Shaping a nanobody against a bacterial TonB C-terminal domain

This site asks a binder to cover a small nonpolar patch on a β-sheet while accommodating the lysines, arginine and carboxylates around it, all of which are costly to strip of water. The target is a bacterial TonB C-terminal domain-containing protein, possibly just one domain of it, and the binder is a nanobody.

Target sequence: MFDGRGGLNTLPQKLRQFLLDQPETTEDLHVVSVILKDGRVFEDVAISHCSLVAAVRGHPHVPFDAKDIAELRVTHRRWGFGQQAKPS

Starting nanobody: QVQLQESGGGLVQPGGSLRLSCAASGFTGEIILMYWVRQAPEKGLEWVSTITWSEGDTYYKDSVKGRFTVSRDNAKNTLYLQMNSLKPEDAAQYYCATLIFDGGIHKYRGQGTQVTVSS

Structure prediction before any mutation:
């Protein structure tokens, strides 16, 4: 059973279509909250080109499979990619 | 105050059925989705089933597909779980949970209702 394309974490078609209708946070990027099918929530997720889950603030690797996403909420809450998350 | 009030648990024989309900009240904002999780003594908390609130998309743990049906009534803010063909492995405390958007994403979980399956 596929869980993506051999190490790429790309959104299902429905979620890609949803993002195409949303204003980008910056060039080719949306910052979203990700809600998984099992109720887990990840804030400050960067989605590149309406398709690739590129980064999650405070995580060295994306800690979920994009196929498990139930909903997105676009937040536009930018942070510095490649920098450590600052605690609040 | 946000409240999740579960009901419908009980004792049933293997192969029997139960229908769980969960009414959400006291919230502001928008329900994103509601879901069922369960906890048995020898396992940790286990996700069972989810329904998205606006579109009604449903998702199931593999072991309950075909036996359990999640549904909702948006007008009553009520989540349901129809459980058929119950097995001893389904015995657990079942919790209703919700994600609500109100300036941010807020998670709530109820007190649970006990499902016991015995021969």
């Amino acid at each position: 059973m596929f869980d993506g394309r051999g190490g790429l974490n790309t959104l299902p078609q429905k979620l890609r279509q949803f993002l195409l209708d949303q204003p980008e946070t910056t060039e080719d990027l949306h910052v979203v909250s990700v809600i998984l099918k099992d109720g887990r929530v990840f804030e400050d997720v960067a989605i590149s080109h309406c398709s690739l889950v590129a980064a999650v603030r405070g995580h060295p690797h994306v800690p979920f499979d994009a196929k498990d996403i139930a909903e997105l909420r676009v937040t536009h809450r930018r942070w510095g990619f490649g920098q450590q998350a600052k605690p609040s | 105050q946000v409240q999740l009030q579960e009901s419908g648990g009980g004792l049933v024989q293997p192969g029997g059925s139960l229908r769980l309900s969960c009414a959400a009240s006291g919230f502001t904002g928008e329900i994103i989705l509601m879901y069922w999780v369960r906890q048995a003594p020898e396992k940790g908390l286990e996700w069972v089933s989810t329904i998205t609130w606006s579109e009604g998309d449903t998702y199931y743990k593999d072991s309950v597909k075909g036996r359990f049906t999640v549904s909702r009534d948006n007008a009553k803010n009520t989540l349901y779980l129809q459980m058929n063909s119950l097995k001893p492995e389904d015995a657990a405390q079942y919790y209703c949970a919700t994600l609500i958007f109100d300036g941010g994403i807020h998670k709530y979980r109820g007190q649970g209702t006990q499902v016991t399956v015995s021969s």

Residues are numbered sequentially along each chain, without an antibody numbering scheme. The structures, and the effect of every mutation, are computed predictions rather than measurements.

In the starting model, the nanobody's Ile32 and Ile105 join its Leu33 and Leu99 around target Ile35. Binder Tyr35, Trp47, Thr50, Tyr59 and Lys107 meet the target's turn from Lys37 to Gly39, while Glu55 and Asp57 of CDR2 pair with target Lys14. This design is the first running best.

1. Ile105→Phe gives a poorer predicted binder and is set aside. This CDR3 isoleucine lies against target Ile35 and Val41, and the ring extends that footprint to Ser33, Glu43 and Arg73. Elsewhere, however, binder Trp47 loses its hydrogen bond to the target Lys37 backbone, binder Ile32 leaves target Glu71, and binder Leu99 leaves target Gly39. The extra bulk probably disturbs the seating of the whole face.

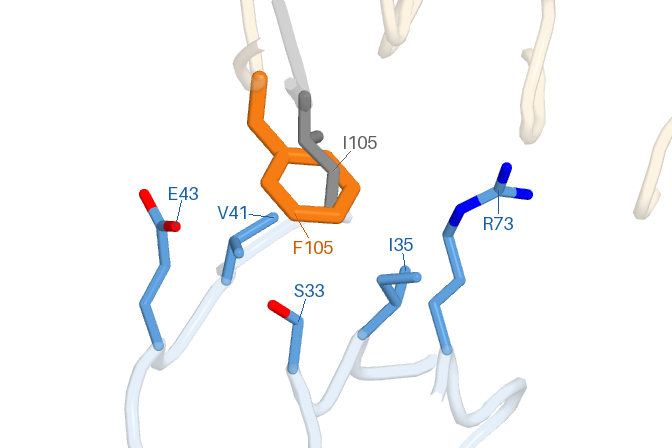
Ile105→Phe beside target Ile35, Val41 and Arg73, with the old side chain gray, the new one orange and target residues blue. In every panel, a dashed line is a polar contact in that particular model; some don't hold up in repeat predictions, and the text doesn't count them.

2. With Tyr35→Phe, the nanobody is a better predicted binder and becomes the running best. Either ring at this CDR1 position rests on target Gly39, so the contacts do not explain the gain. Possibly the hydroxyl was partly buried without a good partner.

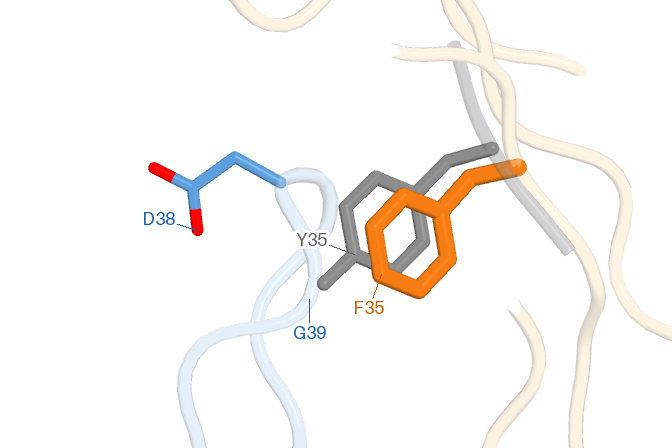
Tyr35→Phe near target Asp38 and Gly39.

3. Thr52→Tyr + Leu99→Ser makes a far poorer predicted binder, and neither mutation is kept. Thr52 in CDR2 had touched target Glu71, and Leu99 in CDR3 had covered target Ile35, Gly39 and Val41; the variant cannot be placed reliably. Crowding by tyrosine and loss of nonpolar cover with serine are both plausible, but cannot be separated.

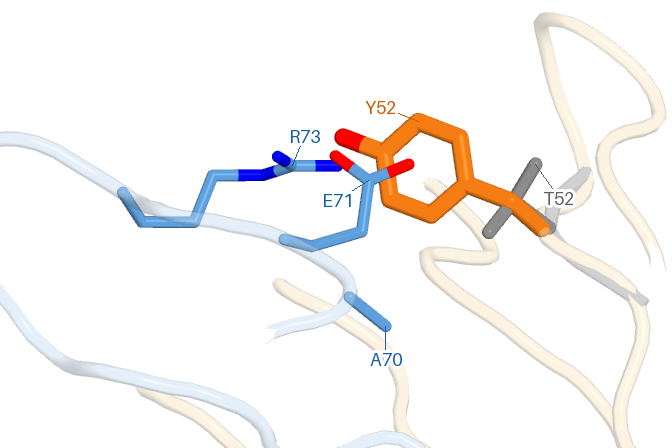
Thr52→Tyr laid onto the earlier design's pose, with target Ala70, Glu71 and Arg73.

4. Glu55→Asp + Leu99→Thr is about as good a predicted binder as the running best, which stands. In CDR2, Glu55 was by now only grazing target Lys14; aspartate forms a salt bridge to it but also approaches the like charge of target Glu71. Binder Thr99 keeps target Ile35 while giving up Gly39 and Val41, and binder Ile105 picks up target Glu43. Gains and losses may simply cancel.

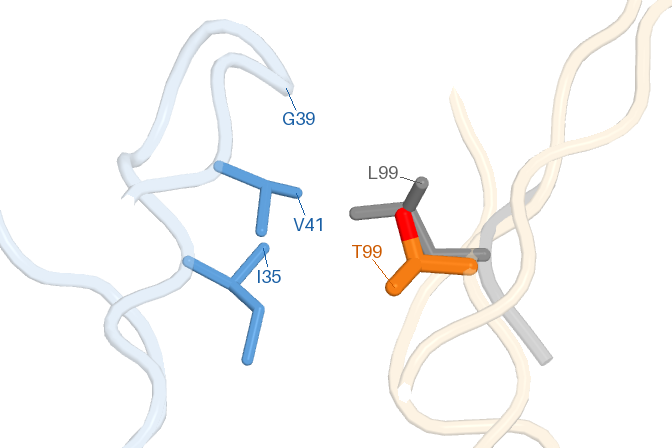
Leu99→Thr with target Ile35, Gly39 and Val41.

5. Thr50→Tyr produces a much poorer predicted binder and is dropped. This CDR2 threonine hydrogen-bonds to the backbone of target Lys37, and with tyrosine no convincing complex emerges. A residue so close to the target's main chain probably has no room for a ring.

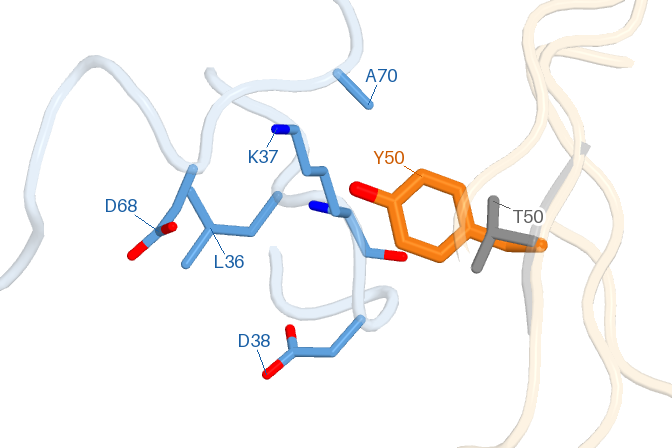
Thr50→Tyr superposed on the earlier design's pose, near target Leu36, Lys37 and Asp38.

6. Leu99→Thr + Ile105→Val yields a better predicted binder, and both mutations are carried forward. Threonine only brushes target Ile35, Gly39 and Val41, which leucine had covered, while valine retains target Ile35 and Val41 and adds Ser33 and Arg73. Smaller side chains may let CDR3 settle closer to the sheet. Neither is tested alone, so the credit belongs to the pair.

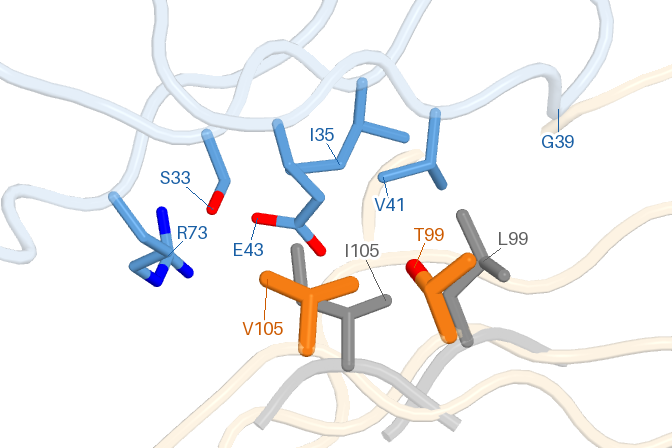
Leu99→Thr + Ile105→Val facing target Ser33, Ile35, Gly39, Val41 and Arg73.

7. Thr52→Arg leaves predicted binding essentially unchanged and is not adopted. The simple contact with target Glu71 becomes a salt bridge, and binder Leu33 gains target Ala70. But the arginine also comes near target Lys14, and that repulsion may offset the benefit.

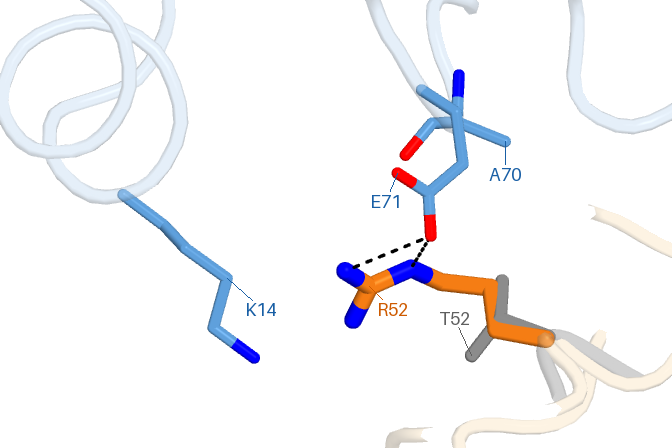
Thr52→Arg with target Lys14, Ala70 and Glu71.

8. After Ile32→Leu + Phe101→Pro, the design is a far poorer predicted binder, so the running best holds. Ile32 in CDR1 had spanned target Ile35, Glu71 and Arg73, with Phe101 in CDR3 also leaning on that arginine. The variant has no dependable binding mode. Leucine branches differently, and proline removes a ring face while constraining the loop; either could be responsible.

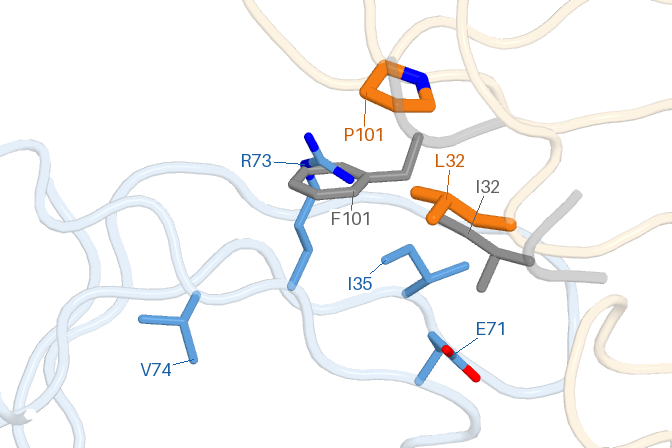
Ile32→Leu + Phe101→Pro near target Ile35, Glu71, Arg73 and Val74.

9. Asp57→Leu is a poorer predicted binder and goes no further. Leucine still touches target Lys14 but cannot replace the aspartate's salt bridge, and binder Val105 slips off target Arg73. Nonpolar contact with this lysine seems a weak substitute for pairing with its charge.

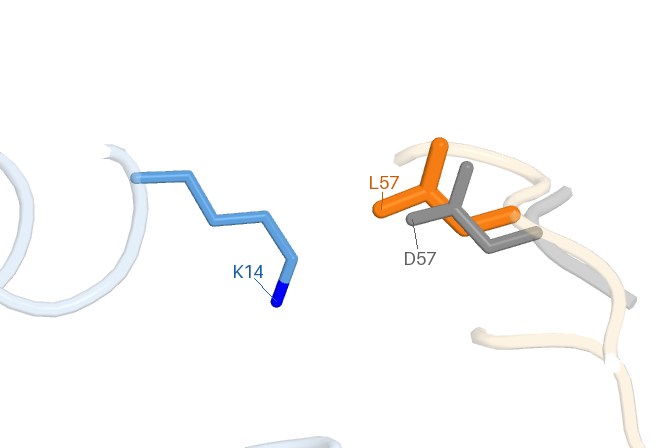
Asp57→Leu beside target Lys14.

10. Asp57→Asn also gives a poorer predicted binder than the running best and is discarded. The amide hardly reaches target Lys14, and binder Val105 again loses target Arg73. Binder Glu55 takes over the salt bridge without making up the deficit. Since asparagine is nearly the same shape as aspartate, the charge at position 57 is probably what matters.

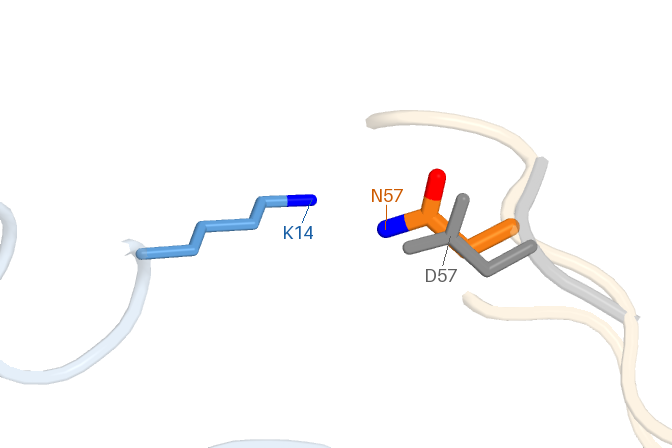
Asp57→Asn beside target Lys14.

11. Ile32→Gln makes the nanobody a much poorer predicted binder, and isoleucine stays. Its packing across target Ile35, Glu71 and Arg73 gives way to an uncertain placement of the entire nanobody. A polar amide is presumably ill suited to a surface formed by isoleucine and the aliphatic stems of charged residues.

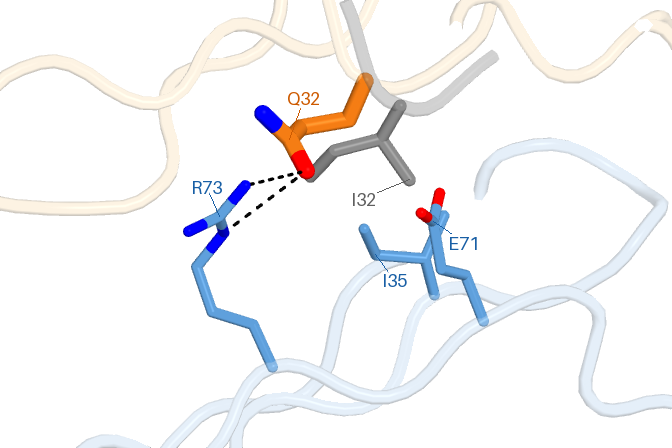
Ile32→Gln with target Ile35, Glu71 and Arg73.

12. Thr50→Asp results in a far poorer predicted binder and is rejected. There is no trustworthy complex to inspect. Threonine can donate a hydrogen bond to the target Lys37 backbone, whereas a carboxylate cannot, and it might also be repelled by target Asp38.

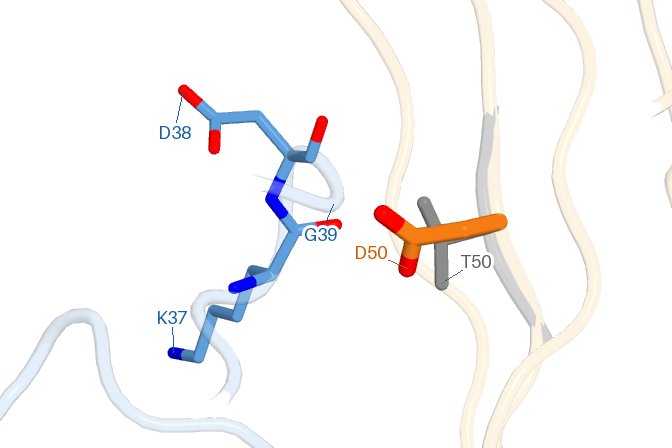
Thr50→Asp laid onto the earlier design's pose, with target Lys37, Asp38 and Gly39.

13. With Tyr59→Arg, the design is a much poorer predicted binder and is abandoned. The CDR2 tyrosine lies along target Lys37, but the arginine variant finds no well-defined position. Putting a positive charge where an aromatic face had supported a lysine is a likely cause.

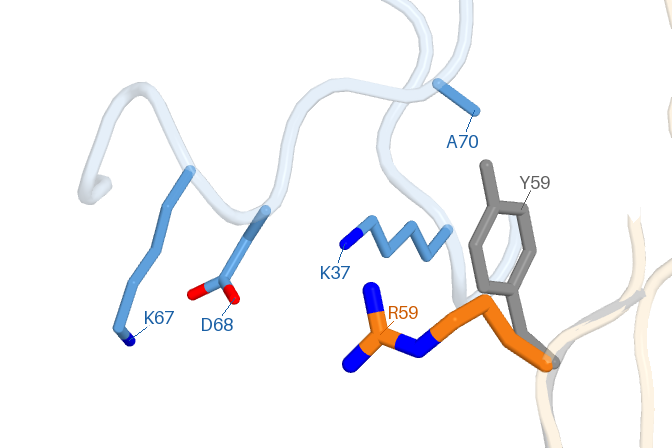
Tyr59→Arg superposed on the earlier design's pose, near target Lys37, Lys67 and Asp68.

14. Lys107→Gln is a better predicted binder and takes over as the running best. This CDR3 lysine had lost its initial hydrogen bond to the target Gly39 backbone and merely rested on target Val41. Glutamine makes both interactions, while binder Thr99 closes onto target Ile35 and binder Val105 releases target Arg73. A neutral amide may satisfy that backbone at a lower desolvation cost.

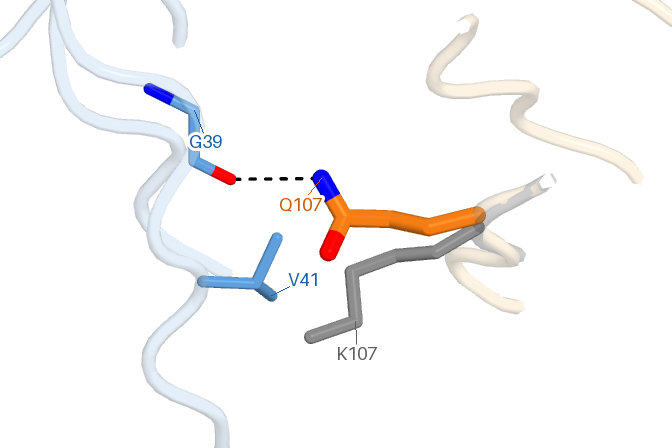
Lys107→Gln with target Gly39 and Val41.

15. Thr50→Glu gives a far poorer predicted binder, so threonine remains. In place of the complex with its hydrogen bond to the target Lys37 backbone, there is no credible docked arrangement. Extra reach does not rescue a carboxylate here, probably for the reasons suggested for aspartate.

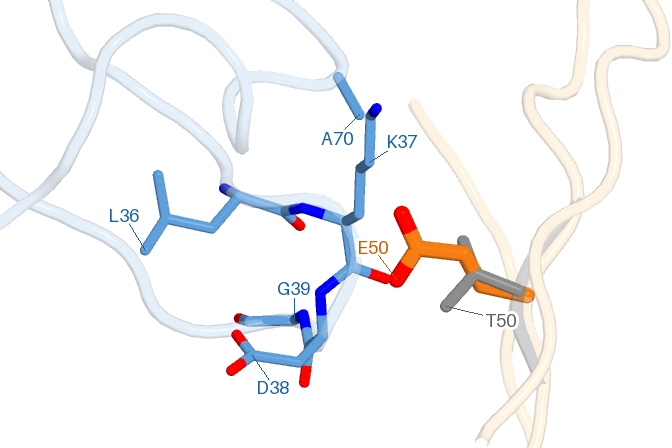
Thr50→Glu laid onto the earlier design's pose, near target Lys37, Asp38 and Gly39.

16. Thr50→Tyr, now made on the current running best, is again a much poorer predicted binder and is not retained. The threonine's bond to target Lys37 is forfeited and the placement is once more unreliable. The intervening CDR3 mutations have apparently done nothing to accommodate the ring.

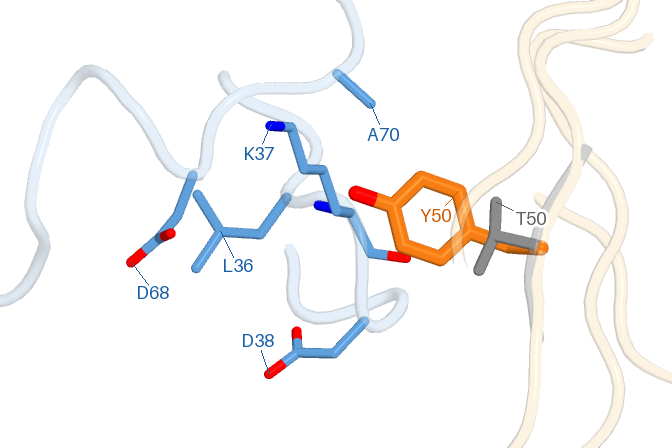
Thr50→Tyr overlaid on the earlier design's pose, with target Leu36, Lys37 and Asp38.

17. Phe35→Tyr, a return to the starting residue, makes a poorer predicted binder, and phenylalanine is kept. Both rings still sit on target Gly39, so the contacts again offer no explanation. The preference seen in design 2 nevertheless survives a changed CDR3.

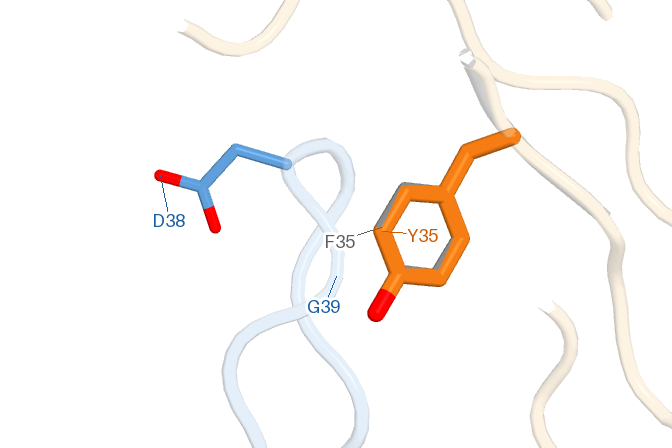
Phe35→Tyr near target Asp38 and Gly39.

The overall best is design 14, carrying Tyr35→Phe + Leu99→Thr + Ile105→Val + Lys107→Gln. It is a far better predicted binder than the start, though confidence in its modelled interface is only moderate.

Final nanobody: QVQLQESGGGLVQPGGSLRLSCAASGFTGEIILMFWVRQAPEKGLEWVSTITWSEGDTYYKDSVKGRFTVSRDNAKNTLYLQMNSLKPEDAAQYYCATTIFDGGVHQYRGQGTQVTVSS

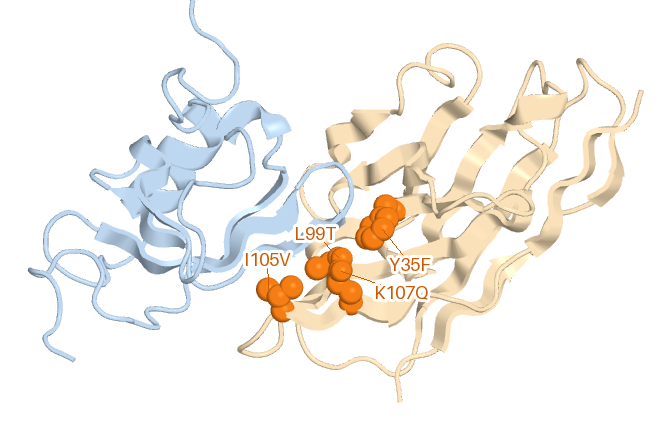
The whole final complex, with the target pale blue, the binder pale orange and side chains that differ from the start as orange spheres.

Over target Ile35 and Val41, the predictions favor compact, branched side chains: binder Ile32, supported by Leu33, and the combination of Thr99 and Val105. At the target's Lys37 to Gly39 turn, they favor neutral backbone partners at binder Thr50 and Gln107, with aromatic rings at Phe35 and Tyr59. At the edge, they favor a carboxylate at binder position 57 for target Lys14. Binder Trp47 also lines the turn, and binder Glu30 and Phe101 engage target Arg73, though their individual contributions are untested.

The predictions argue against a large or acidic residue at binder position 50, a polar amide at 32, arginine at 59, phenylalanine at 105, a ring hydroxyl at 35 and a neutral residue at 57. New salt bridges near target Lys14 and Glu71 bring no evident predicted gain, probably because a charge that attracts one also repels the other.